# Tuning a minibinder against a bacterial isomerase

The binder covered a patch of 5-carboxymethyl-2-hydroxymuconate isomerase from Bacteroidota formed by helices and their adjoining loops, where hydrophobic side chains lay among polar and charged ones. This 76-residue minibinder met the patch with its N-terminal loop and helices 1 and 3.

Target sequence: MPHLIVECSENILNKKSPDNLIKEIYNTVTAIDSFENNVMVRIIPYKHYTTLGTKDDFIYIFANILEGRTLENKKIFSKNVVTLLKNMFPDVPKISINIREFEKATFVNNSMI

Starting binder: SDENYGFSVAQLEAAATHFLAYQAFAREYEGQSEAEIEAAVQADPEIRGHYEAFMAFRAERERRREEQRRREEEQQ

Computed backbone of the complex, before any changes:
Amino acid sequence: MPHLIVECSENILNKKSPDNLIKEIYNTVTAIDSFENNVMVRIIPYKHYTTLGTKDDFIYIFANILEGRTLENKKIFSKNVVTLLKNMFPDVPKISINIREFEKATFVNNSMI
Amino acid sequence: SDENYGFSVAQLEAAATHFLAYQAFAREYEGQSEAEIEAAVQADPEIRGHYEAFMAFRAERERRREEQRRREEEQQ
């Protein structure tokens, strides 16, 4: 169950509404992968930041996914999300995603108890 | 469990290319109805090709997902 934390400069949300950005990311992740709509996306806008010493816009995604996917699948996931965002925001100089895996044994949600 | 339902990396990359091309086209029609977007897609052979290829992938993934579920139920 992927958890995508979208961090961005506040101005990104002036270019695209938060709801539309979330929808585009959600649809891209669920279109190809086997997550079957078990995807969470949320946005954290920042007023105060630097992009390599400037105030240029940025988008950075922390993608937390369950352990056990192959490196190749994780690379496809990352590439698809960055490709989407590059298409949506061609003038944004810094767009990045990072995947961190979480352990299955320590993941618990309310439906499991 | 096969979370890719037997699709290769190349098949997944191709499906993503088709989907992302369709999605970028549809974004230019934001706010319009599904019928209006569908009409626009049908009027553009290149985008229609992307849409149809993705829809074929999605249909095949659903067939494989259902088949996998049935095999797992038979082993219980």

All structures and binding effects here came from computation, not experiment. Each candidate was made from the baseline, the best design so far, and compared with it.

## Helix 1 and the binder's loops

The first candidate, F19M with E30R, scored far below the baseline. The binder's F19 had rested on the target's N27, T28 and A31, whereas methionine touched T28 and I32. Binder E30 had hydrogen-bonded to target N20, but arginine put a positive charge near target K16. Altered packing and repulsion could both have contributed.

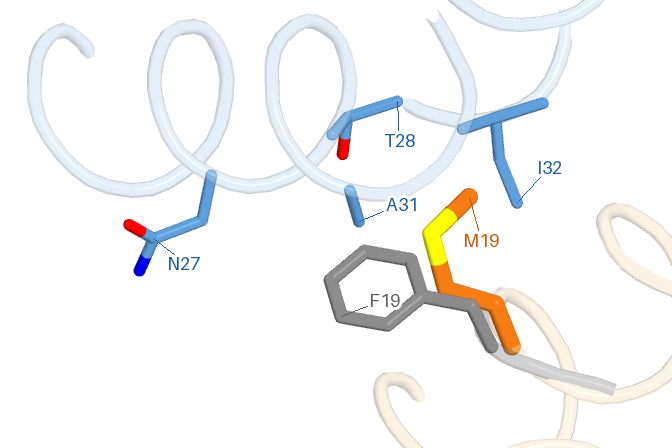
F19M beside target N27, T28, A31 and I32, with the old side chain gray, the new one orange and target residues blue. Here and below, any dashes link polar atoms that lie close in one sampled model; the text counts only contacts that most of the models share.

Y5F, in the N-terminal loop, left the modelled interaction about the same. Both rings lay against the target's S34, suggesting that the tyrosine hydroxyl added little. The baseline kept Y5.

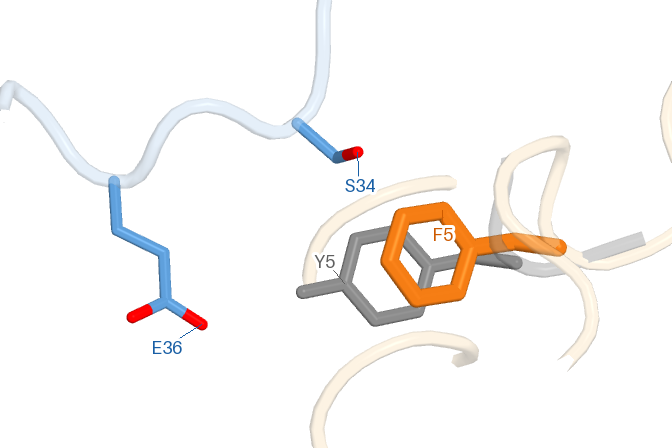
Y5F with target S34 and E36.

## Opposite the target's E24

Q23R with A26V, both in helix 1, gave a predicted gain and became the baseline. Glutamine had hydrogen-bonded to the target's E24 and T28; arginine instead formed a salt bridge with E24. Position 26 had no steady contact before or after. Charge pairing was the likelier explanation, although neither substitution was tested alone.

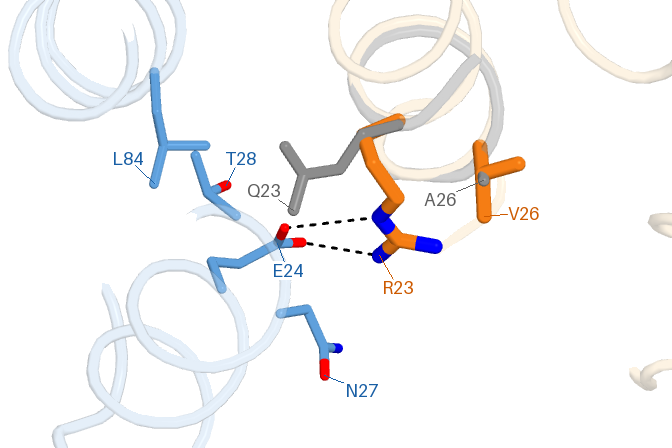
Q23R and A26V with target E24, N27, T28 and L84.

With R27A, the modelled interaction got weaker. The binder's arginine had packed against target E24 and M88, formed a salt bridge with E24 and hydrogen-bonded to N87. Alanine kept none of this, suggesting that both reach and charge mattered.

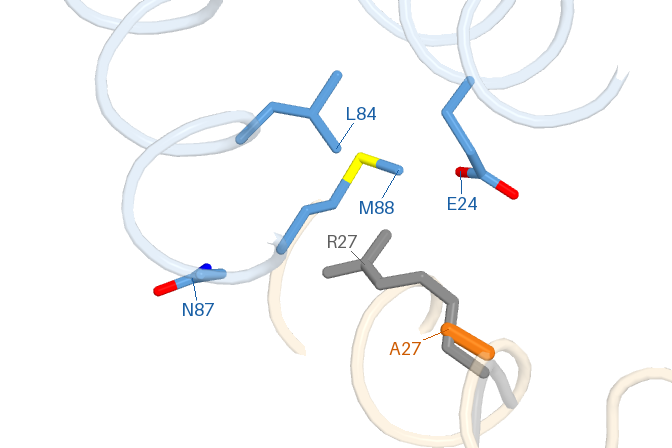
R27A with target E24, L84, N87 and M88.

## The N-terminal loop and the helix flanks

E3Y with F19W scored below the baseline. In the binder's loop, tyrosine lay against target G68 and R69 but gave up glutamate's hydrogen bonds to T70 and N73. Tryptophan kept F19's partners and added a hydrogen bond to target T28, while binder L12 lost touch with target I32. The new bond evidently did not offset the pair's costs.

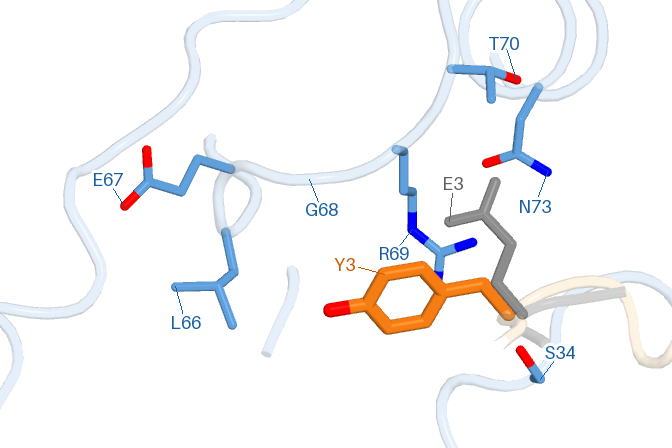
E3Y with target S34, G68, R69, T70 and N73.

A24T brought a predicted loss. Either residue at this helix 1 position only grazed the target's N87, but binder R27 lost its hydrogen bond to N87. The branched threonine may have disturbed that arrangement or suited the helix less well.

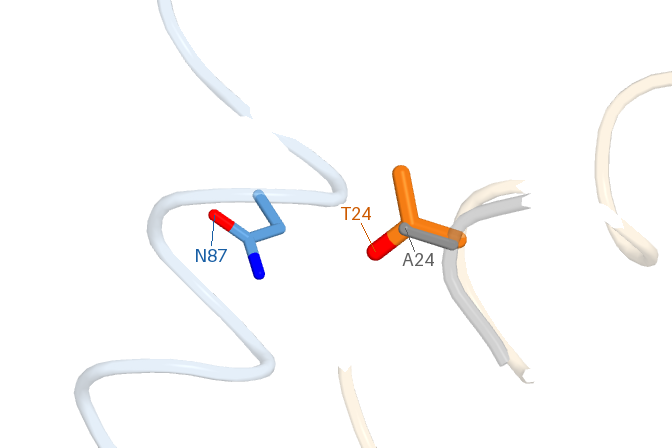
A24T with target N87.

A large predicted loss followed A15L with R27W. Leucine, like alanine, merely brushed the target's I32. Tryptophan spread across target K16, N20, E24 and M88 without arginine's salt bridge or hydrogen bond, and binder L12 came away from target I32 and I76. Broader packing apparently did not compensate.

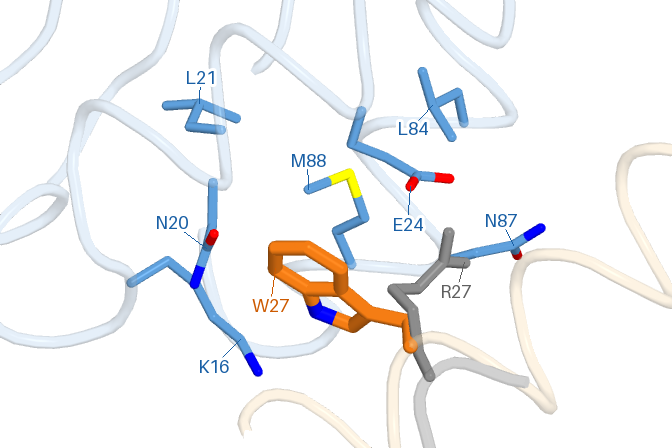
R27W with target K16, N20, E24, N87 and M88.

Pairing E3Y with F54V made the modelled interaction much weaker. Tyrosine again gave up the hydrogen bonds to target T70 and N73. On helix 3, F54 had reached the target's A31, but the shorter valine made no steady contact. The cost could not be divided between them.

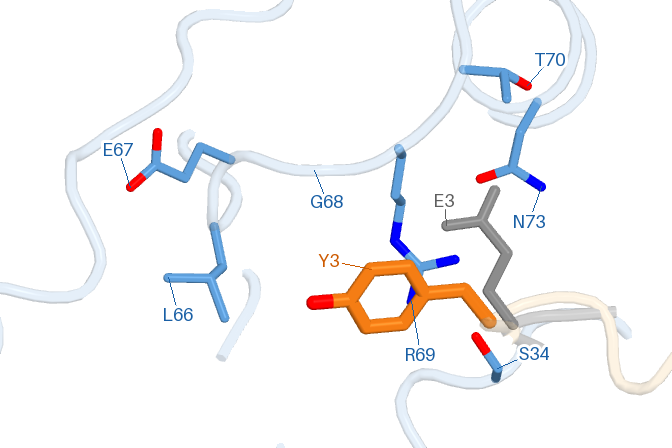
E3Y with target S34, G68, R69, T70 and N73.

## Around the target's I32, I76 and N80

A16S scored above the baseline and was carried forward. Serine preserved alanine's contact with the target's I32 and added a hydrogen bond to N80. Binder L20 also gained contact with N80, and binder R61 a salt bridge with target D33, although some contacts with target S34 and T30 disappeared. A small hydroxyl-bearing side chain seemed to suit this boundary between hydrophobic and polar surface.

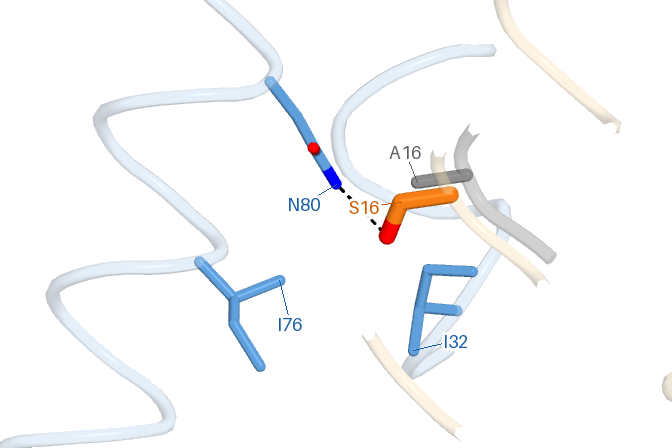
A16S with target I32, I76 and N80.

N4F with L12N produced a predicted loss. In the loop, phenylalanine replaced a hydrogen bond to the target's N73 with simple packing. On helix 1, asparagine kept leucine's contact with target I32 but lost I76. Each plausibly mismatched its surroundings, one removing a polar partner and the other a hydrophobic one.

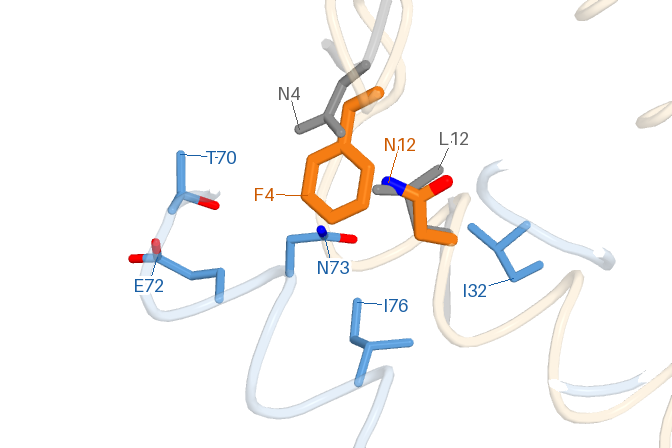
L12N and N4F with target I32, E72, N73 and I76.

The candidate carrying A15Y and S16A scored far below the baseline. Tyrosine packed on the target's A31 and I32 and hydrogen-bonded to the A31 backbone, while reverting to alanine removed the bond to target N80. Binder L12 and E13 lost contact with target I32 and I76, respectively, so the bulky ring may have shifted helix 1.

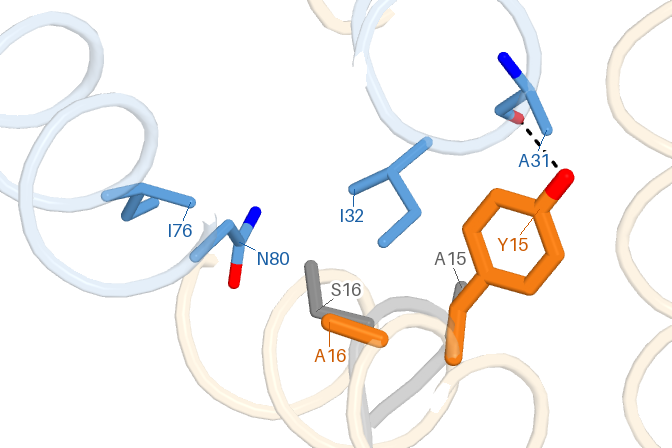
S16A and A15Y with target A31, I32, I76 and N80.

## Along helices 3 and 1

E73A made essentially no predicted difference and was not kept. Neither side chain, near the end of the binder's helix 3, contacted the target steadily.

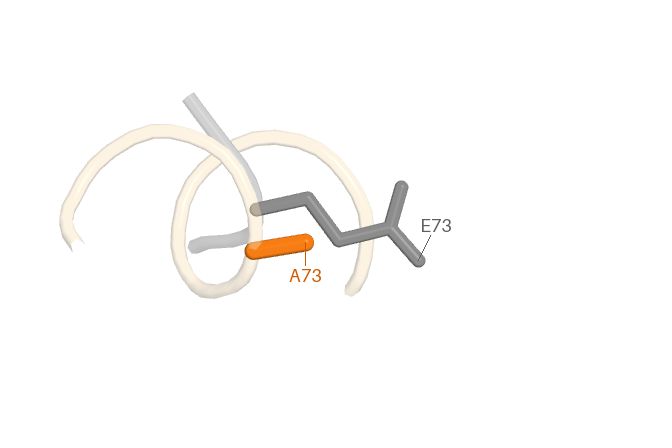
E73A, with no target residue close enough to be drawn.

H18N scored about level with the baseline, which kept its histidine. Although on helix 1, this position made no lasting target contact with either residue.

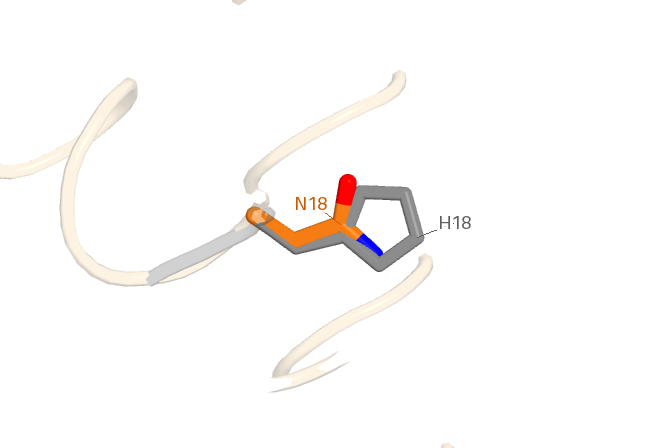
H18N, with no target residue near enough to show.

S16L with F19Q caused a large predicted loss. The binder could no longer be placed reliably, so its new contacts were unknown. Leucine could not supply serine's hydrogen bond to target N80, and glutamine lacked the ring that had covered target N27, T28 and A31, but these explanations remained tentative.

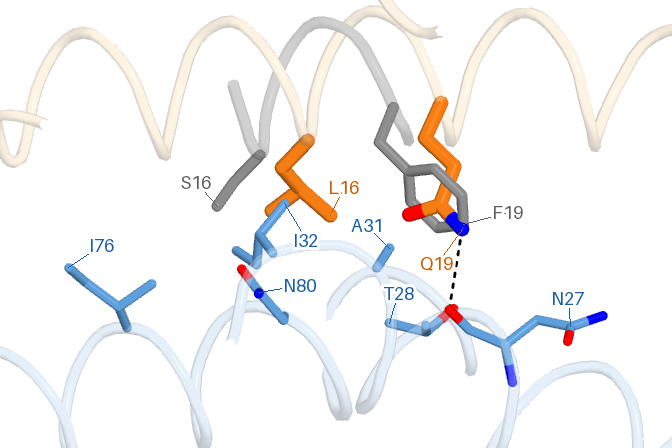
F19Q and S16L with target N27, T28, A31, I32, I76 and N80.

The modelled interaction weakened with F19H and R61T. Of F19's target partners, the smaller, more polar histidine kept only A31. On helix 3, threonine lost arginine's packing and backbone hydrogen bond at target I32, along with its salt bridge to D33. Either loss could have mattered.

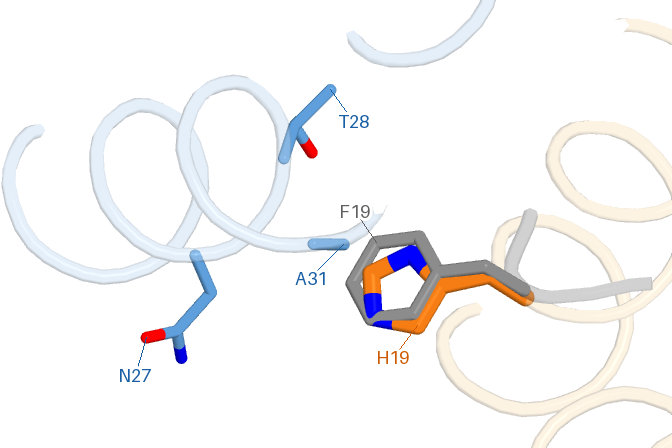
F19H with target N27, T28 and A31.

F19L with E30N fell far below the baseline in score. Leucine touched the target's A31 and I32 but left N27 and T28, and binder R61 lost its salt bridge to target D33. Binder E30 had only skimmed target K16 and N20, and asparagine made no steady contact. Losing the ring was the likelier cause, though it was not isolated.

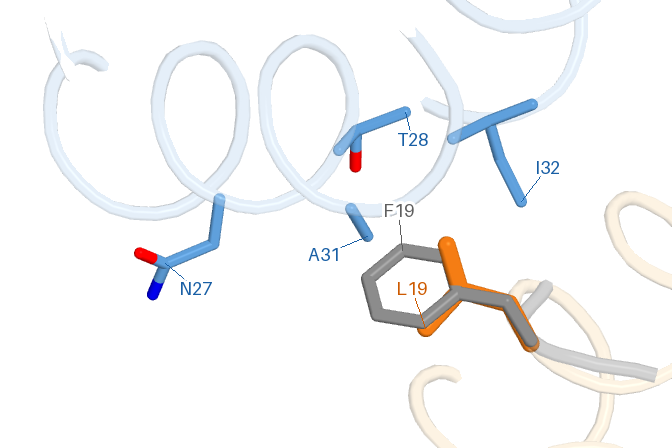
F19L with target N27, T28, A31 and I32.

L20H with R27Y made the modelled interaction far weaker. Histidine kept leucine's contacts with target N80, T83 and L84 and added a hydrogen bond to N80. Tyrosine retained target M88 and hydrogen-bonded to K16, but abandoned E24 and N87. The result again fitted a preference for arginine at binder position 27, though placing histidine against hydrophobic L84 may also have hurt.

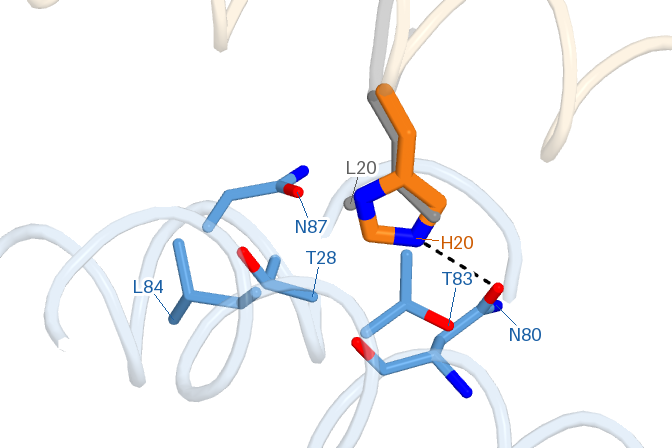
L20H with target T28, N80, T83, L84 and N87.

## The assembled interface

The best design carried A16S, Q23R and A26V. It scored far above the starting binder, with a confidently predicted interface.

Final binder: SDENYGFSVAQLEAASTHFLAYRAFVREYEGQSEAEIEAAVQADPEIRGHYEAFMAFRAERERRREEQRRREEEQQ

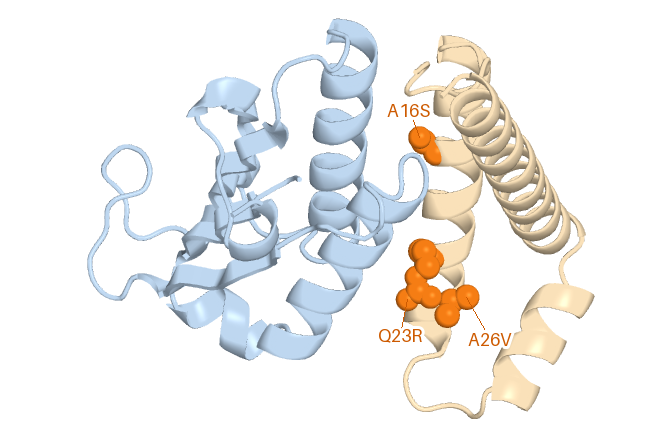
The whole final complex, with the target pale blue, the binder pale orange and side chains that differ from the start as orange spheres.

The predictions favor a hydrophobic center with well-matched polar contacts around it. In the final model, binder L12, F19, L20, F54 and F57 covered a surface including target T28, A31, I32, I76 and L84. Phenylalanine looked best at binder position 19: every replacement scored lower, though always alongside another substitution.

The best-isolated evidence supports a small hydrogen-bonding serine at binder position 16, facing target N80, and arginine at 27, spanning target E24, N87 and M88. Arginine at 23 probably helps by also pairing with E24. More tentatively, the predictions favor keeping binder R61 against target I32 and D33, and polar E3 and N4 near target T70 and N73.

They argue against aromatic replacements for binder R27 and threonine at position 24 and, from paired substitutions only, against bulk at 15 or 16 and positive charge near target K16. The changes tried at binder positions 5, 18 and 73 made little predicted difference.